# Designing a minibinder against exodeoxyribonuclease 7 small subunit

The target is exodeoxyribonuclease 7 small subunit: MTDEPTFEESLRALEERVNALSRGDLPLDRVLVVFEEGLSLYRRCHTILADSEQRVTKLVAAAEGLTEEPFPVE

The starting minibinder is: GERSRGDEGEREGEGERERELEEFEEIRRELQRKRRAHIKIILVMLSIAKPYIKGEIEKLAEEGGNEEELRELRKFLAYLERRIEKLKRYLS

Computed backbone of the complex, before any changes:
């Protein structure tokens, strides 16, 4: 909770895994470990973005309520 | 539901509202840039992993090896191929 990586930290860590794979000098068992770590980091990035998108959607809806015609509702 | 106390016109809303919407639009653009960035990165990772997995499948198949491991690797390869195609379409 209080120590979860940020999006930027997770993205940089994901980039590090891709760079390691790109060198092409890892044995298969290491490739699989690095790949699994990269998938976990990708999922972390995805979750952060999904949460942020949901918050922005709520904020836009609230702000549009202030800018839309007064008549929308019951 | 709640009822607001009535809207007596734009008390202080117009400049603040316009600023808020512009700020939210900037946040949306930033989120879209982040989404594209992490998708580009994972796509590279998937593309690099694919030949490693294909090579292992070929090696095990040649050895007459573990059928369960071959089944799992082939499932994983199919997953990689589907994911790569989906992500390429998203980025195109």
């Amino acid at each position: 909770m209080t120590d979860e990586p940020t999006f930027e930290e997770s993205l940089r860590a994901l980039e590090e895994r891709v760079n390691a794979l790109s060198r092409g000098d890892l044995p298969l068992d290491r490739v699989l470990v690095v790949f699994e770590e990269g998938l976990s980091l990708y999922r972390r990035c995805h979750t952060i973005l999904a949460d942020s998108e949901q918050r922005v959607t709520k904020l836009v809806a609230a702000a549009e309520g202030l800018t839309e015609e007064p008549f929308p509702v019951e | 539901g709640e009822r607001s106390r009535g809207d007596e016109g734009e008390r202080e809303g117009e400049g603040e509202r316009e600023r808020e919407l512009e700020e939210f639009e900037e946040i949306r653009r930033e989120l879209q840039r982040k989404r594209r960035a992490h998708i580009k990165i994972i796509l590279v990772m998937l593309s690099i992993a694919k030949p490693y997995i294909k090579g292992e499948i070929e090696k095990l198949a040649e050895e007459g090896g573990n059928e369960e491991e071959l089944r799992e690797l082939r499932k994983f390869l199919a997953y990689l191929e589907r994911r790569i195609e989906k992500l390429k379409r998203y980025l195109s």

All structures and binding outcomes here are predictions, with no experimental measurements behind them.

## The middle of the binder's first helix

The first candidate, Lys34→Tyr + Ile42→Leu, ranks far lower than the starting design. Tyr34 still lies against the target's Phe7 and Leu49 but cannot keep lysine's salt bridge to Glu8. Leu42 meets the target's Tyr42 as isoleucine did. The lost charge, the bulky ring or the reshaped side chain at 42 could each contribute.

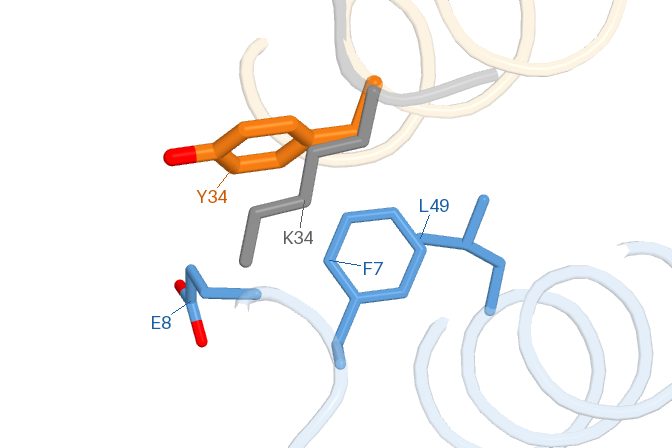
Lys34→Tyr beside target Phe7, Glu8 and Leu49, with the old side chain gray, the new one orange and target residues blue. Here and below, any dashes link polar atoms that lie close in one sampled model; a bond that most other predictions lack is treated as absent in the text.

With Ile39→Ser + Ile41→Ala + Glu85→Ala, predicted binding is reduced. Ile41 spans the target's Leu11, Leu14 and Glu15, whereas alanine reaches only Leu14. Ser39 gives up a marginal contact with target Tyr42, and position 85 has no lasting contact either way. The binder's Glu56 and Leu80 also lose their target contacts, so the cost may be spread across the interface.

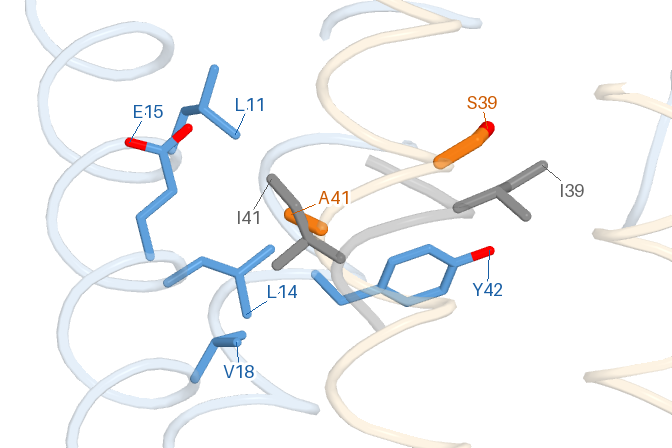
Ile41→Ala and Ile39→Ser with target Leu11, Leu14, Glu15, Val18 and Tyr42.

Arg17→Trp + Leu31→Gln also ranks lower. Trp17 keeps arginine's contact with the target's Thr67 but loses Leu66. Gln31 stays against target Ser52 and Glu53 and adds hydrogen bonds to the side chain and backbone of Ser52. Such bonds replace ones made with water, so they may not repay the loss of a nonpolar leucine.

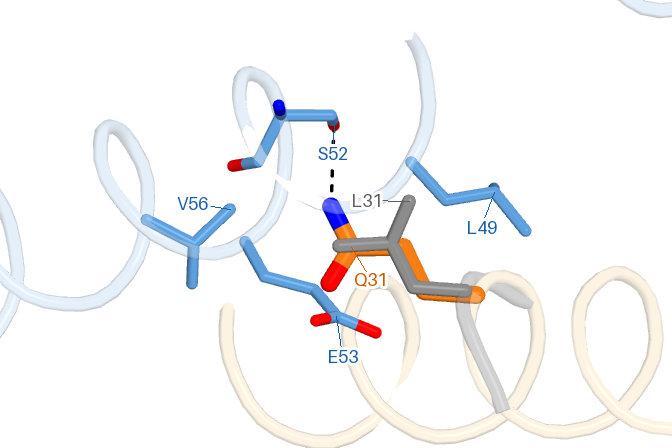
Leu31→Gln beside target Leu49, Ser52, Glu53 and Val56.

Predicted affinity decreases sharply with Arg35→Gly + Ile53→Ser. The salt bridge from Arg35 to the target's Glu53 disappears, leaving a glycine that only grazes target Leu49. Ser53 loses isoleucine's faint contact with target Leu32. Position 35 is the likelier cause, since glycine both removes the charge pair and tends to destabilize a helix.

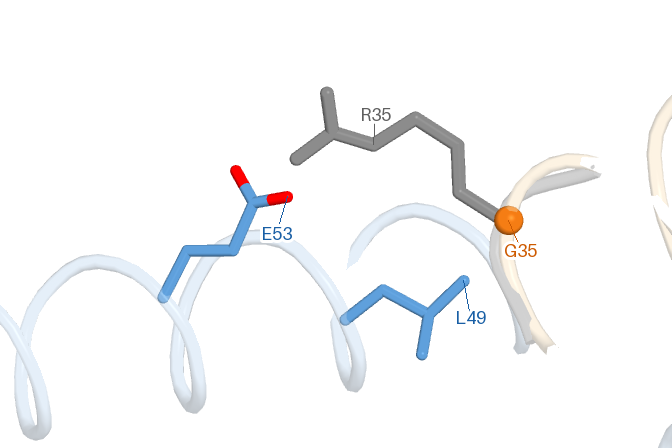
Arg35→Gly with target Leu49 and Glu53.

For Lys34→Gln + Ile39→Lys + Ile48→Leu, computed binding goes down. Gln34 retains the target's Phe7 and Leu49 but loses the salt bridge to Glu8. Lys39 gains a hydrogen bond to target Tyr42, Leu48 keeps isoleucine's contacts with target Leu21 and Ser22, and the binder's Tyr52 forms new bonds to the target backbone. The lost charge pair may outweigh these gains, though no mutation is isolated.

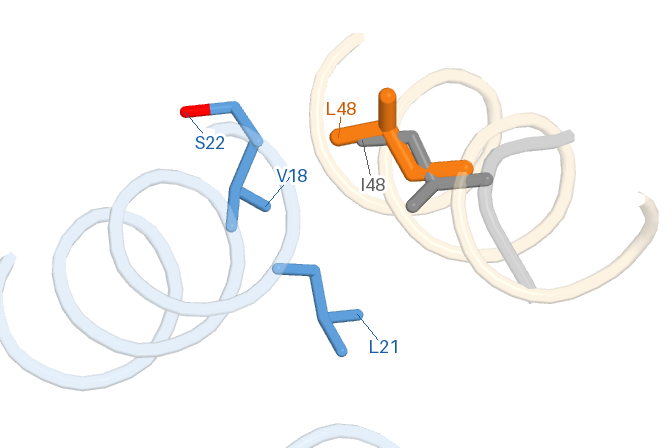
Ile48→Leu beside target Val18, Leu21 and Ser22.

## Along the target's Ser52 to Glu64 stretch

Leu21→Trp + Leu31→Phe gives weaker predicted binding than the starting design, still the best design so far. The binder's Leu21 rests on target Ala63, while tryptophan leaves that contact and merely brushes Glu64. Phe31 keeps target Ser52 and Glu53 and reaches Val56 as well. Large rings may fit this helical surface less neatly than leucine does.

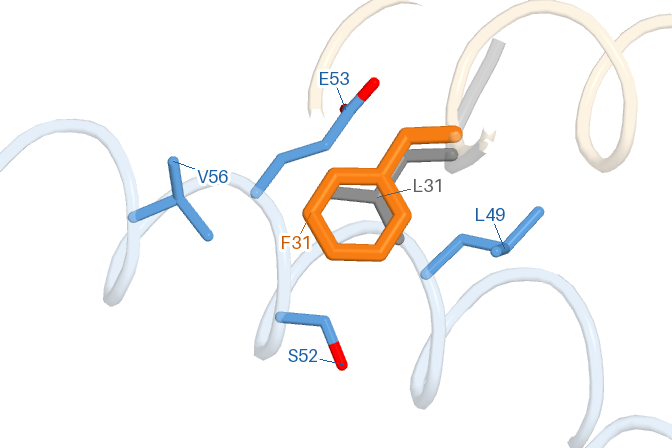
Leu31→Phe with target Leu49, Ser52, Glu53 and Val56.

## The patch around target Phe35 and its flanks

Met45→Val + Leu80→Val ranks far lower. Met45 extends across the target's Val18, Leu21, Phe35, Gly38 and Leu39, and the shorter valine falls short of Gly38 and Leu39. On the binder's second helix, Val80 hardly reaches target Phe35, which leucine covered. Together the mutations probably leave this hydrophobic patch underfilled.

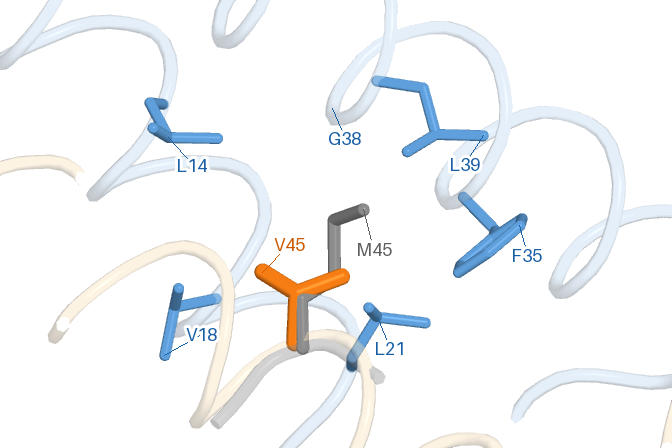
Met45→Val among target Leu14, Val18, Leu21, Phe35, Gly38 and Leu39.

With Phe24→Leu + Ile39→Ser + Ala49→Val, predicted binding is improved. Leu24 holds the same target residues as phenylalanine, Leu59 and Val60, and Ser39 drops only a marginal contact. Ala49 touched just the target's Phe35, whereas valine also reaches Leu21 and Val31. Fuller nonpolar packing there is a plausible source of the gain, although it is not tested alone. This becomes the best design so far, and all three mutations carry forward.

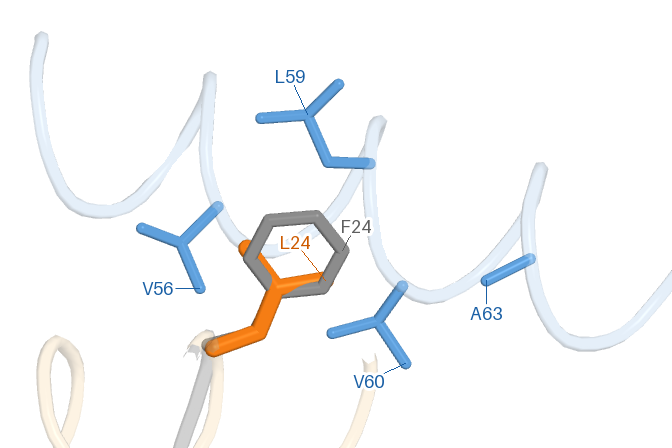
Phe24→Leu beside target Val56, Leu59, Val60 and Ala63.

## The target's Leu11 to Ser22 stretch

Ile41→Ala + Lys86→Glu leaves predicted binding essentially unchanged and is not kept. Ala41 again retains the target's Leu14 while losing Leu11 and Glu15, and the binder's Val49 slips off target Leu21. Position 86 makes no sustained contact with either charge. The contacts do not explain why these losses cost so little, but Ile41 appears dispensable in this setting.

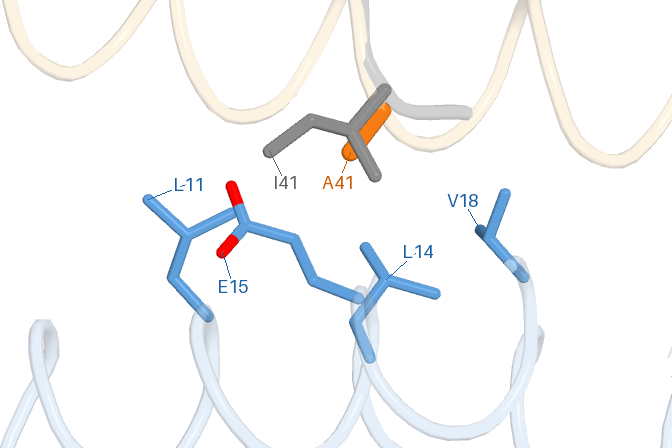
Ile41→Ala with target Leu11, Leu14, Glu15 and Val18.

Lys34→Thr + Ile48→Phe ranks about level with the best design so far and is also set aside. Thr34 keeps the target's Phe7 and Leu49 without the Glu8 salt bridge. Phe48 adds target Val18 to Leu21 and Ser22, and the binder's Tyr52 gains contacts with target Leu21 and Leu26, while binder residues 38, 41 and 49 lose some packing. Gains and losses may cancel, and the salt bridge is evidently not a strict requirement.

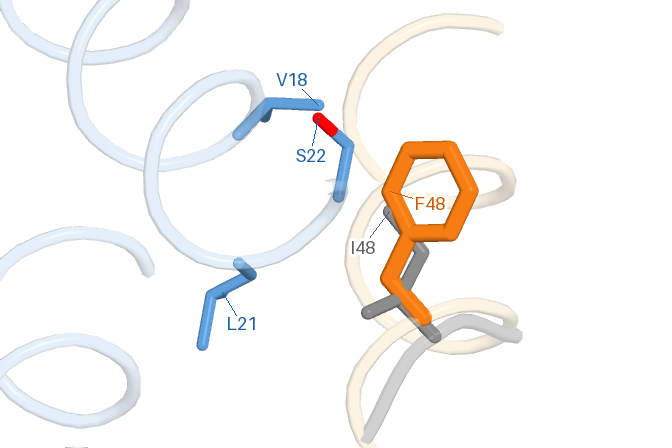
Ile48→Phe beside target Val18, Leu21 and Ser22.

Computed binding holds roughly steady with Glu23→Tyr + Ile48→Leu, so neither mutation is retained. Position 23 does not engage the target before or after. Leu48 adds target Val18 to isoleucine's contacts, and the binder's Tyr52 hydrogen-bonds to the backbone of target Leu21. Position 48 seems to accept several nonpolar shapes without a clear benefit from any.

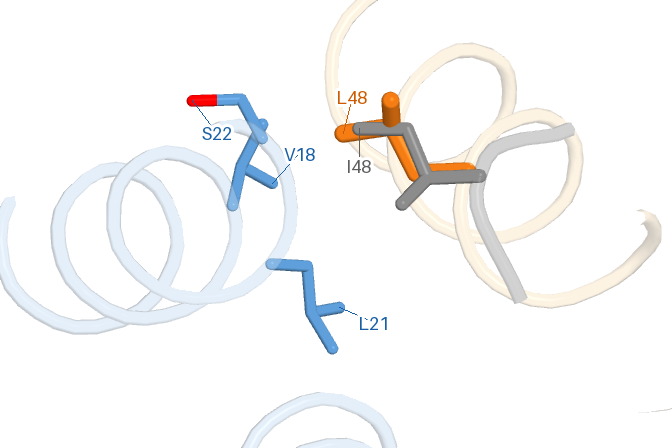
Ile48→Leu with target Val18, Leu21 and Ser22.

## The binder's second helix and target Phe35

Leu46→Lys + Phe76→Met ranks far lower, and the binder can no longer be placed reliably on the target. Beforehand, Leu46 and Phe76 both lie against target Phe35, with Phe76 also touching Leu32. The new contacts are unknown, but a charge in this oily cluster is probably costly, and replacing the ring with flexible methionine may loosen it further.

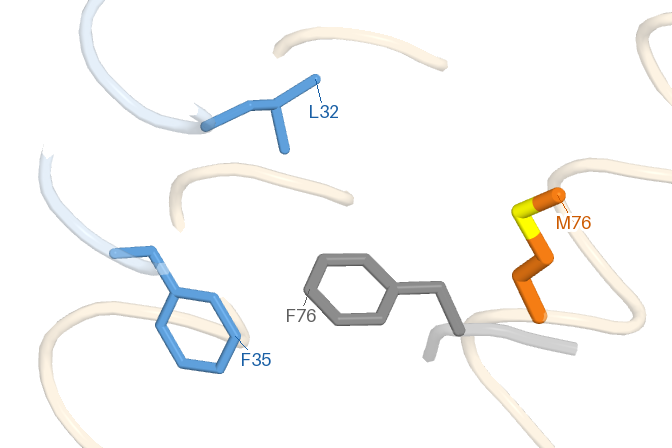
Phe76→Met, with the variant laid onto the earlier design's pose, beside target Leu32 and Phe35.

Predicted binding is much weaker with Ile41→Ala + Leu80→Phe. Ala41 loses the target's Leu11 and Glu15 as before. Phe80 keeps leucine's contact with target Phe35, but the binder's Phe76 loses its own, and Val49 parts from target Val31. Since Ile41→Ala was tolerated alongside Lys86→Glu, suspicion falls on Phe80, which may crowd its neighbors.

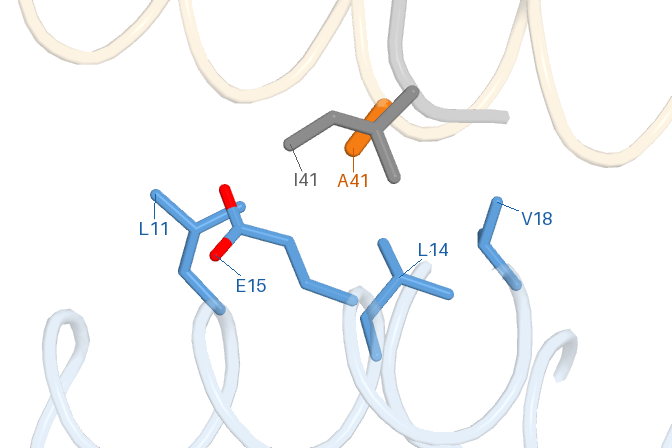
Ile41→Ala beside target Leu11, Leu14, Glu15 and Val18.

## Binder positions 21 and 31

Leu21→Gln + Leu31→Arg brings a large decrease in predicted affinity. In the best design so far, the binder's Leu21 sits against target Val60 and Ala63, whereas glutamine only skims Ala63 and Glu64. Arg31 stays on target Ser52 and Glu53 and hydrogen-bonds to Ser52, with no salt bridge to the glutamate. As with Gln31, a new polar bond seems insufficient to offset the combined changes.

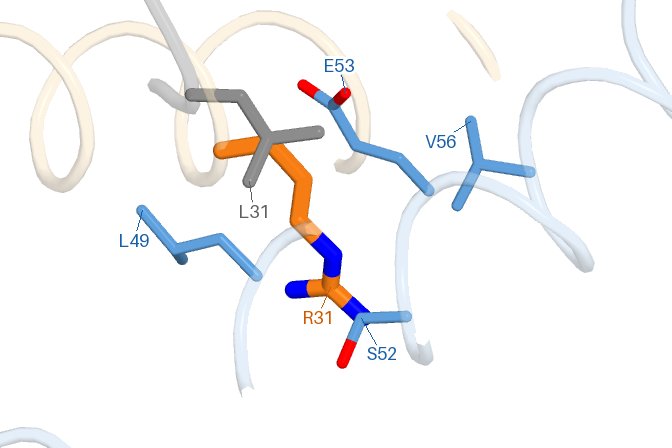
Leu31→Arg with target Leu49, Ser52, Glu53 and Val56.

## Around target Tyr42 and Val18

His38→Ala + Ile48→Asn ranks higher. Ala38 keeps the target's Phe7 and Tyr42 but gives up histidine's contacts with Cys45 and His46, and the binder's Arg35 now hydrogen-bonds to His46. Asn48 stays against target Leu21 and Ser22 and adds a hydrogen bond to the backbone of Val18, which a nonpolar side chain cannot make. The binder's Arg17 and Tyr52 also gain bonds to target Thr67 and the Leu21 backbone, respectively. Relief of crowding at 38 and the polar contact at 48 could both help. Both mutations carry forward in the new best design so far.

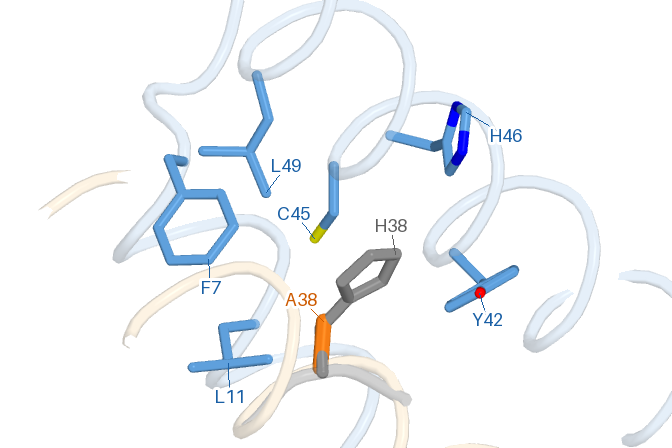
His38→Ala among target Phe7, Leu11, Tyr42, Cys45, His46 and Leu49.

With Met45→Lys + Asn48→Val, computed binding goes down steeply, and no dependable bound arrangement emerges. Met45 had filled the space among the target's Val18, Leu21, Phe35 and Gly38, and valine cannot supply Asn48's backbone bond. Because other nonpolar residues at 48 were compatible with a well-defined complex, putting lysine's charge into the hydrophobic patch is the likelier cause.

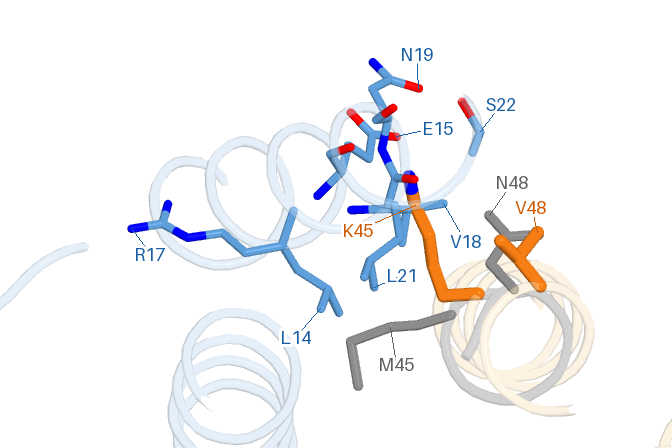
Met45→Lys + Asn48→Val, laid onto the earlier design's pose, with target Leu14, Glu15, Arg17, Val18, Asn19, Leu21 and Ser22.

## What this target wants from a binder

The best design overall carries Phe24→Leu + His38→Ala + Ile39→Ser + Ile48→Asn + Ala49→Val. It ranks far higher than the start, with a confidently predicted interface.

Its sequence is: GERSRGDEGEREGEGERERELEELEEIRRELQRKRRAASKIILVMLSNVKPYIKGEIEKLAEEGGNEEELRELRKFLAYLERRIEKLKRYLS

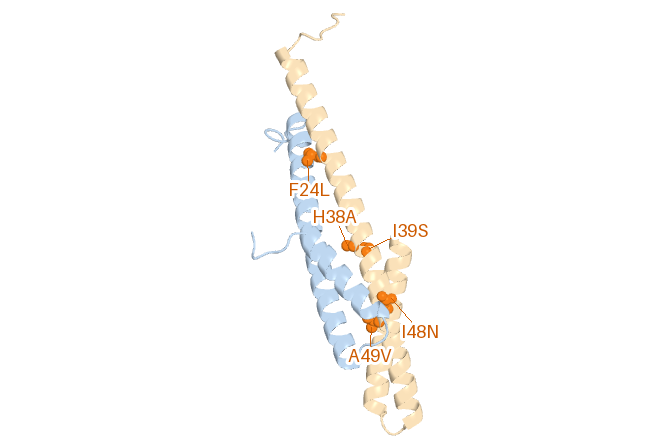
The whole final complex, with the target pale blue, the binder pale orange and side chains that differ from the start as orange spheres.

The predictions favor a closely fitted nonpolar cluster around the target's Phe35, supplied by the binder's Met45, Leu46, Val49, Phe76 and Leu80. Position 45 appears to need a long, uncharged side chain, and position 80 a medium one. Along the target's Ser52 to Ala63 stretch, they favor leucines at binder positions 21, 24 and 31.

Polar contacts complete the modelled interface: Arg35 pairs with target Glu53 and His46, Asn48 bonds to the backbone of target Val18, and Tyr52 meets the backbone around target Leu21 to Asp25. A small residue at binder position 38 accompanies Asn48 in the top-ranked design. Lys34 and Ile41 are sensible to keep, though each is replaced once without a clear net cost.

The predictions argue against lysine at 45 or 46, valine at 45 and 80, phenylalanine at 80, glycine at 35, and bulky or polar replacements at 21 and 31. Every candidate combines mutations, so these preferences for individual positions remain inferences.